# Designing a minibinder for a Rhodococcus putative glycosyltransferase

A tryptophan on a helix is the most distinctive residue of this site on a putative glycosyltransferase from Rhodococcus. Small side chains lie near it, with an aspartate on the preceding loop and positively charged residues farther along.

The target sequence: MALCVLMPVVYRVATPPRTLFMLTDEASGPTVFQNVSLDYISRHYVAAVIVHEDAQLGTRTGPYHVGEFVDRTLTYVSTGEDNSGSTIPQQLVKNIFLFRGEWGVTKIVRKGVEALLAWPFNMIGDRRQLELYLNYAQFGPNLYGVCAASWYYFNRPPWDGNPSDAATLAGLLPLGEDAKRSPGGGVDITSDGQWVVASTVTRARTKVPQRVDEMGGWDGTVETVGILDSASDNNPLDDPDSCSTMPDSVADRLASEGAWWSDQYPS

The starting design, an 83-residue minibinder: SKQYSKPELALLAMAKRNKGDEKARVVLMILEDPDPPSNDQMQLIINISRSILAKEAHKFSEEDLQAMRDAIAYYEQQLAENA

Backbone model:
Amino acid sequence: MALCVLMPVVYRVATPPRTLFMLTDEASGPTVFQNVSLDYISRHYVAAVIVHEDAQLGTRTGPYHVGEFVDRTLTYVSTGEDNSGSTIPQQLVKNIFLFRGEWGVTKIVRKGVEALLAWPFNMIGDRRQLELYLNYAQFGPNLYGVCAASWYYFNRPPWDGNPSDAATLAGLLPLGEDAKRSPGGGVDITSDGQWVVASTVTRARTKVPQRVDEMGGWDGTVETVGILDSASDNNPLDDPDSCSTMPDSVADRLASEGAWWSDQYPS
Amino acid sequence: SKQYSKPELALLAMAKRNKGDEKARVVLMILEDPDPPSNDQMQLIINISRSILAKEAHKFSEEDLQAMRDAIAYYEQQLAENA
Repeated sequence: MALCVLMPVVYRVATPPRTLFMLTDEASGPTVFQNVSLDYISRHYVAAVIVHEDAQLGTRTGPYHVGEFVDRTLTYVSTGEDNSGSTIPQQLVKNIFLFRGEWGVTKIVRKGVEALLAWPFNMIGDRRQLELYLNYAQFGPNLYGVCAASWYYFNRPPWDGNPSDAATLAGLLPLGEDAKRSPGGGVDITSDGQWVVASTVTRARTKVPQRVDEMGGWDGTVETVGILDSASDNNPLDDPDSCSTMPDSVADRLASEGAWWSDQYPS
Repeated sequence: SKQYSKPELALLAMAKRNKGDEKARVVLMILEDPDPPSNDQMQLIINISRSILAKEAHKFSEEDLQAMRDAIAYYEQQLAENA
């Protein structure tokens, strides 16, 4: 009890080195990950994740609406379907502390633990929750966080992300373990076996801009969590930890895949 | 309210008849959305339809295959007009 409550409070200021989600990733090869401060993450990426995953993060009291959680739990128990998304606090508990679920009973227990531990995590604040989420979300097999994902898919630092790339990354979040890079860059939405990823990515490319407009634009969306700057306002080229250079782990993975960059992804 | 073209109605019917197929479910999700398909979604429908016609034609009725051929032509024209 105390350890489970205390660990989220510690992560208010500390960065977890590895998560159980990373350690239990079944894909072969090394984990590709580099931590990056929220100061150096494109506000397009931030806004896209807010509108796609948890539009109420900055306005809600508590980690989720309890009535909605009860309704989703009753629906799941009665039908076997979980048609609602988890909030960012709930997803952080999953990504940091919990194993991947493979069975329906395990999924129910995992969701119950996520809901319980989300309350301490909500106390770390909206901006820190976003920072942890964007660093520990899965964007591919063994691929975690927007620093690695931005370089791996788009050949650019995370502070230079544009709206289209932001919507694409948001579309990966329900299916991060299934995502693949195209040989010439970008997310593969054309190969056999990528049809569901293509569905979620192409839907996000349409819905994210619409939802952002509904929240008052890209700036209005990030203002809901107290963000009033752009990533470039924080002088990322002056900080070696800004992910302004492609991480060695990303470069190594691209080389091992024989990857190249089409004209859509110039350096 | 969403309006469907004739090729889209036939494709929607194909998708509903074949809900057990993952590709058909993706097509169904795109067509049932209140918003018209984006250029990326039109291309996804074309890619799915071509994949089925090339590799899995034996799994679908001739009516369904014809709906896919007509949808490819329709969405290729739409994409050309949007270019």

All structures and binding outcomes here come from computation, and none is measured in a laboratory.

At the start, the binder meets target Trp195 with Lys23 and Val26 from its second helix and Leu44, Asn47, Ile48 and Ser51 from its third. Binder Asp33, Asp35 and Asp40 form salt bridges with the target's basic stretch of Arg203, Arg205 and Lys207, while binder Lys55 pairs with target Asp192. In each round, a script makes replacements in the template, meaning the best design so far.

Round 1. Is the variant with p.Asn47Met and p.Ile48Leu a stronger binder than the template? Prediction: No, far weaker, and the template stays. Both original binder residues rest against target Trp195. The variant cannot be placed reliably on the target, so its contacts are unknown. Methionine and leucine are both hydrophobic, which suggests that greasiness alone is not enough beside this ring.

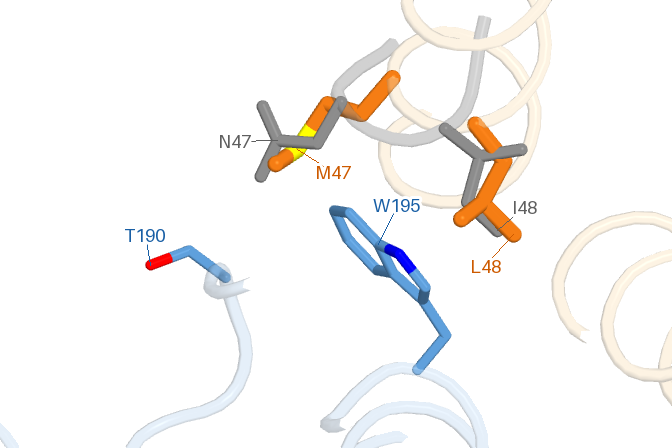
Binder replacements p.Asn47Met and p.Ile48Leu near target Thr190 and Trp195, with old side chains gray, new ones orange and target residues blue. Here and below, any dashes link polar atoms that lie close in one sampled model; the text goes by what most predictions agree on, which may be fewer bonds.

Round 2. What is the expected binding outcome of p.Glu22Met with p.Asp40Asn? Prediction: Likely much impaired, so neither is kept. In the template, binder Glu22 touches target Val196, while binder Asp40 touches target Thr202 and pairs with Arg205. No dependable bound arrangement emerges for the variant. Neutral asparagine cannot form that salt bridge, a plausible cost, although either replacement could be responsible.

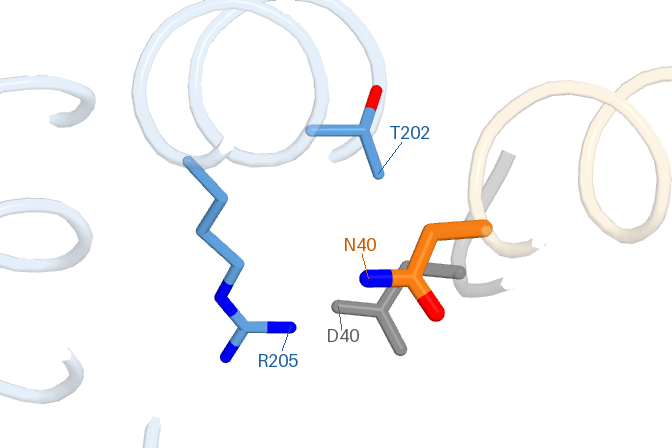
Binder p.Asp40Asn beside target Thr202 and Arg205.

Round 3. Do p.Glu22Gln and p.Leu44Phe sacrifice binding strength? Prediction: Yes, a great deal, and both are dropped. Binder Leu44 nestles against target Trp195, Ala198 and Ser199, where a rigid phenyl ring may be too bulky. The variant's placement is too uncertain to confirm this, and the simultaneous loss of charge next to target Val196 may also matter.

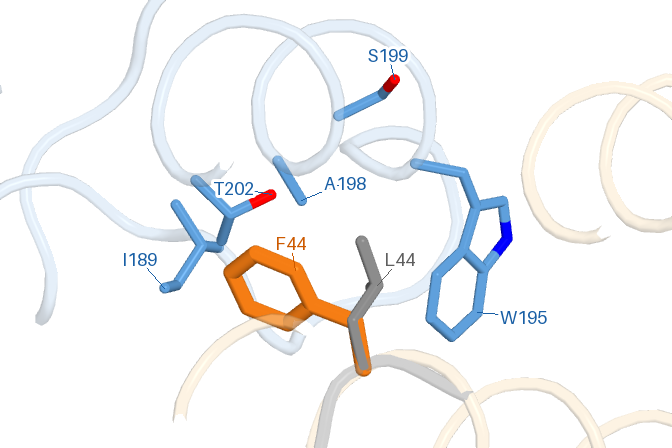
Binder p.Leu44Phe, laid onto the template's pose, near target Trp195, Ala198 and Ser199.

Round 4. Do p.Asn47Leu and p.Ile48Trp make a stronger binder? Prediction: No, a far weaker one, leaving the template unchanged. The binder's Asn47 and Ile48 both border target Trp195, and replacing them again yields no trustworthy complex. Tryptophans can stack on one another, but here the added bulk, the lost amide or both may spoil the fit.

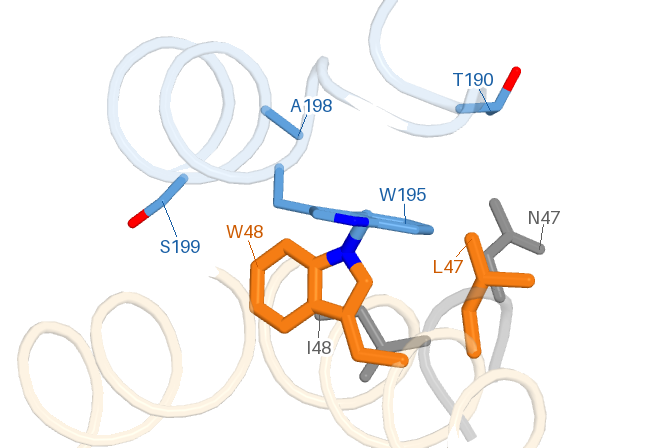
Binder p.Asn47Leu and p.Ile48Trp with target Thr190, Trp195, Ala198 and Ser199.

Round 5. How is p.Glu56Asp expected to compare with the template? Prediction: Likely comparable, and it is not adopted. This position on the binder's third helix makes no lasting target contact with either acid. Elsewhere, binder Lys23 gains a salt bridge to target Asp192, without a clear overall benefit.

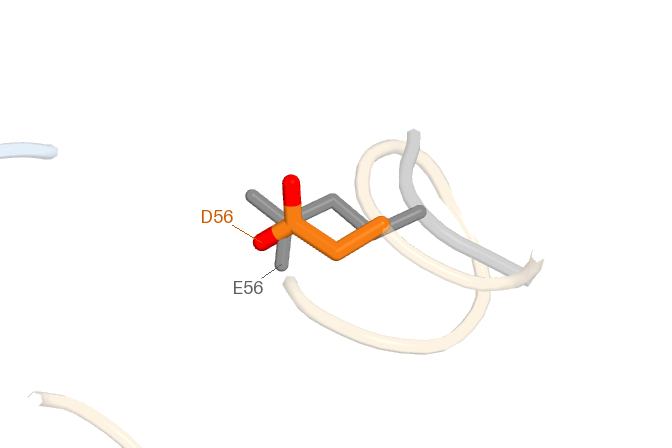
Binder p.Glu56Asp, with no target residue close enough to draw.

Round 6. Does combining p.Glu22Met with p.Asn47Val cost binding strength? Prediction: Yes, heavily, so the template stands. The original residues touch target Val196 and Trp195 respectively, whereas the variant finds no convincing position. Both replacements trade a polar side chain for a nonpolar one, and valine's branching close to the backbone may suit the helix poorly. Their effects cannot be separated.

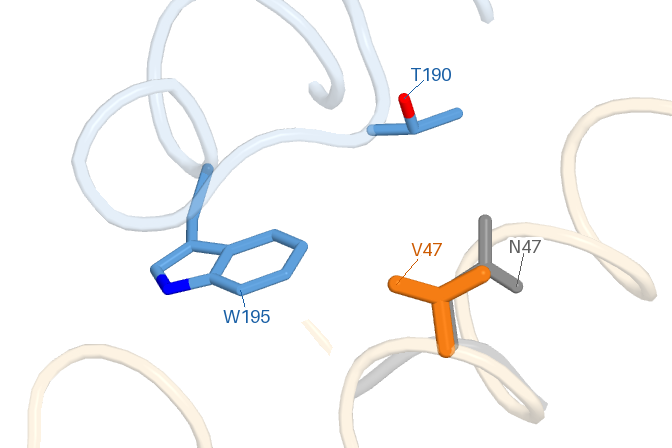
Binder p.Asn47Val near target Thr190 and Trp195.

Round 7. Is the variant with p.Leu44Trp and p.Asn47Leu stronger than the template? Prediction: No, far weaker, and it is set aside. Binder Leu44 and Asn47 both lean on target Trp195, with the leucine also reaching Ala198 and Ser199. The new contacts cannot be read reliably. Crowding at binder position 44 would fit both this result and round 3, though neither tests it alone.

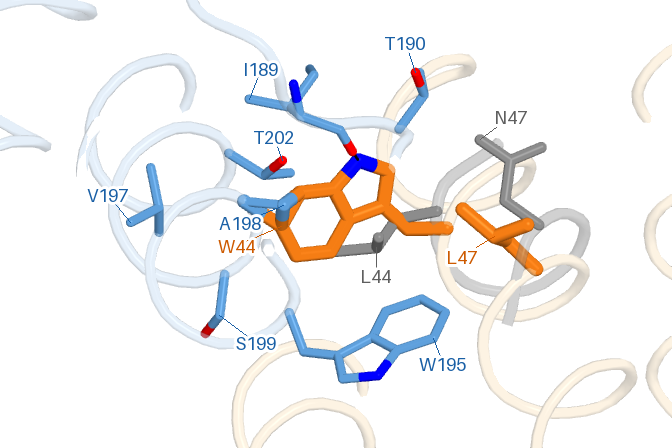
Binder p.Leu44Trp and p.Asn47Leu among target residues including Trp195, Ala198, Ser199 and Thr202.

Round 8. What should p.Val26Asn with p.Leu44Met do to binding? Prediction: Likely impair it severely, so neither carries forward. Binder Val26 and Leu44 approach target Trp195 and Ser199 from different helices, and the variant has no well-defined binding mode. A polar amide may be unwelcome against the ring, or flexible methionine may fill leucine's space less well.

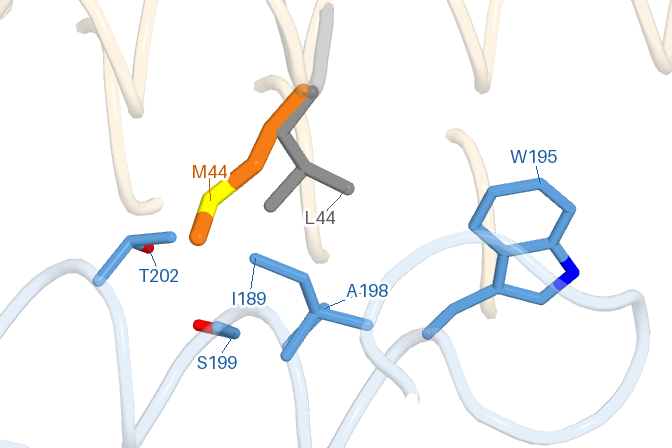
Binder p.Leu44Met, overlaid on the template's pose, beside target Trp195, Ala198 and Ser199.

Round 9. Does p.Ser38His sacrifice binding strength? Prediction: Yes, by a wide margin, and serine stays. Sitting in a binder loop, Ser38 only grazes target Thr206, while histidine presses against it. That fuller contact does not explain the loss. One possibility is that the larger residue disturbs the loop leading into the third helix.

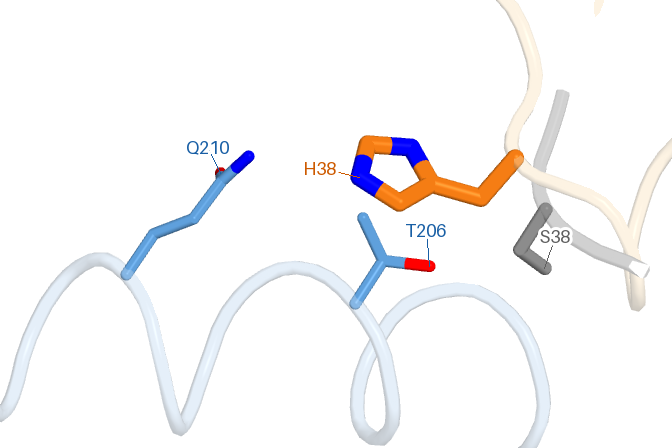
Binder p.Ser38His near target Thr206 and Gln210.

Round 10. Do p.Asp40Glu and p.Ser49Leu give a stronger binder? Prediction: Yes, stronger, and this variant becomes the template. Like the aspartate before it, binder Glu40 touches target Thr202 and forms a salt bridge with Arg205. Binder position 49 has no persistent target contact before or after, and binder Val26 loses its contact with target Ser199. Glutamate's reach may ease the charge pairing, and both new residues generally favor helices, so the third helix may be steadier. Neither can be credited alone.

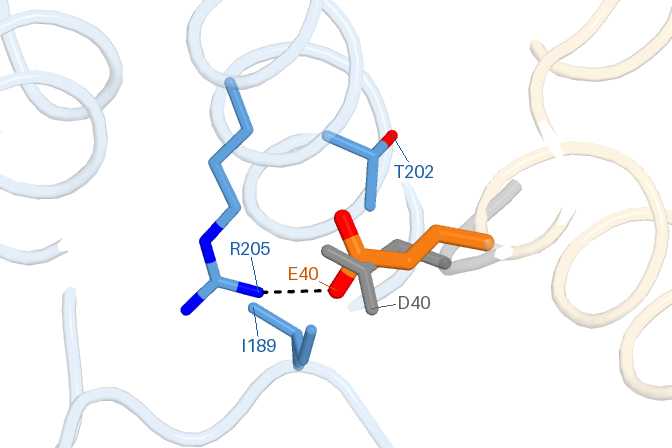
Binder p.Asp40Glu with target Ile189, Thr202 and Arg205.

Round 11. What is the expected outcome of p.Glu56Asp on this template? Prediction: Likely improved binding, and the replacement is kept. Neither acid engages the target consistently, so the contacts offer no explanation. The same replacement makes little difference in round 5, suggesting that its effect depends on the surrounding sequence or partly reflects variation between calculations.

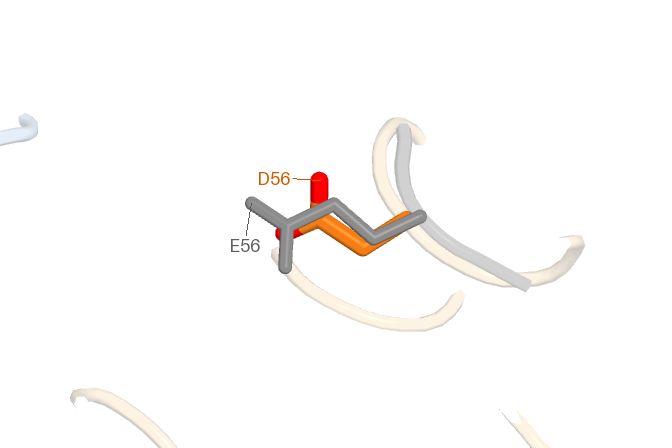
Binder p.Glu56Asp, with no target residue within drawing range.

Round 12. Does p.Lys6Glu give up binding strength? Prediction: No, strength is about preserved, but the template keeps its lysine. This position on the binder's first helix holds no stable contact with the target in either form, which probably explains why reversing its charge matters so little.

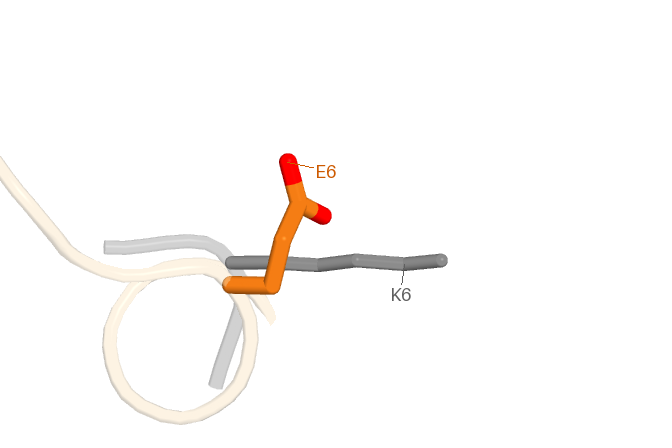
Binder p.Lys6Glu, with no target residue near enough to show.

Round 13. Is the p.Glu22Ala variant a stronger binder than the template? Prediction: No, weaker, so glutamate remains. Binder Glu22 lies against target Val196, and alanine loses that contact. Although glutamate ends in a charge, its nonpolar stem can cover a hydrophobic neighbor, and alanine is probably too short to do the same.

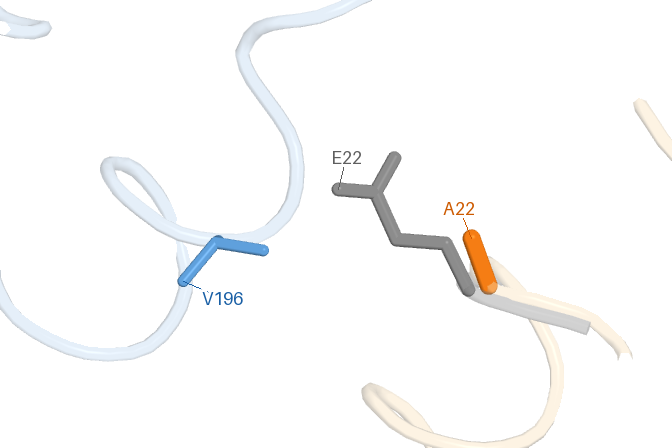
Binder p.Glu22Ala beside target Val196.

Round 14. How are p.Met29Asn and p.Met68Ile expected to affect binding? Prediction: They likely improve it, and both join the template. Met29, on the binder's second helix, just brushes target Ser199, while asparagine makes no sustained contact. Position 68, on the binder's fourth helix, has no regular target partner either way. Elsewhere, binder Lys55 now also nestles against its salt-bridge partner, target Asp192. The helices may settle a little differently, but which replacement helps is unresolved.

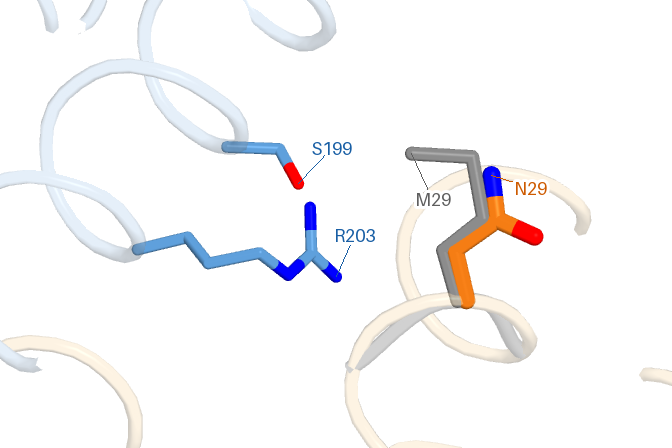
Binder p.Met29Asn near target Ser199 and Arg203.

The best design overall carries p.Met29Asn, p.Asp40Glu, p.Ser49Leu, p.Glu56Asp and p.Met68Ile. It is predicted to bind far better than the start, and its interface is modelled with confidence.

The final sequence: SKQYSKPELALLAMAKRNKGDEKARVVLNILEDPDPPSNEQMQLIINILRSILAKDAHKFSEEDLQAIRDAIAYYEQQLAENA

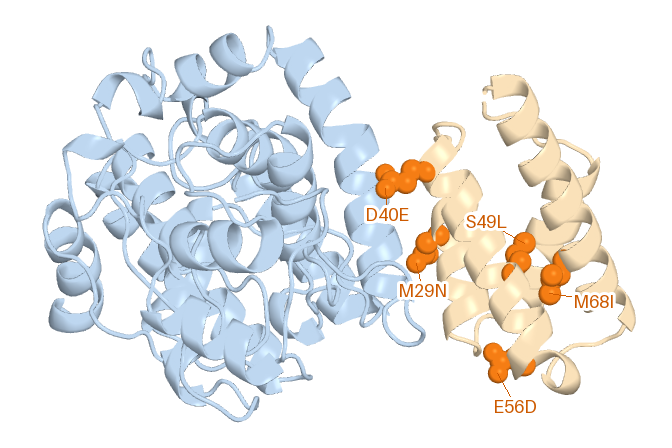
The whole final complex, with the target pale blue, the binder pale orange and side chains that differ from the start as orange spheres.

So what does this target want from a binder? The predictions favor a closely fitted surround for target Trp195, built from binder Lys23, Val26, Leu44, Asn47 and Ile48. That means modest aliphatic side chains at 26, 44 and 48, a long lysine at 23 and a small amide at 47. Beside them, binder Glu22 and Val26 cover target Val196.

The predictions also favor complementary polar groups on either side. Binder Lys23 and Lys55 pair with target Asp192, which also takes a hydrogen bond from binder Ser51. Among the binder's acids, Asp33 meets target Arg203 and Lys207, Asp35 meets Lys207, and Glu40 meets Arg205. Binder Glu40 and Gln41 rest on target Thr202, and the small binder Ser38 hydrogen-bonds to target Thr206.

The clearest things to avoid are histidine at binder position 38 and alanine at 22, each tested alone. Reworking the tryptophan's neighbors or neutralizing position 40 also looks unfavorable, though that evidence comes from paired replacements. The predicted gains come from designs that keep the interface chemistry while changing mostly residues with little or no direct target contact.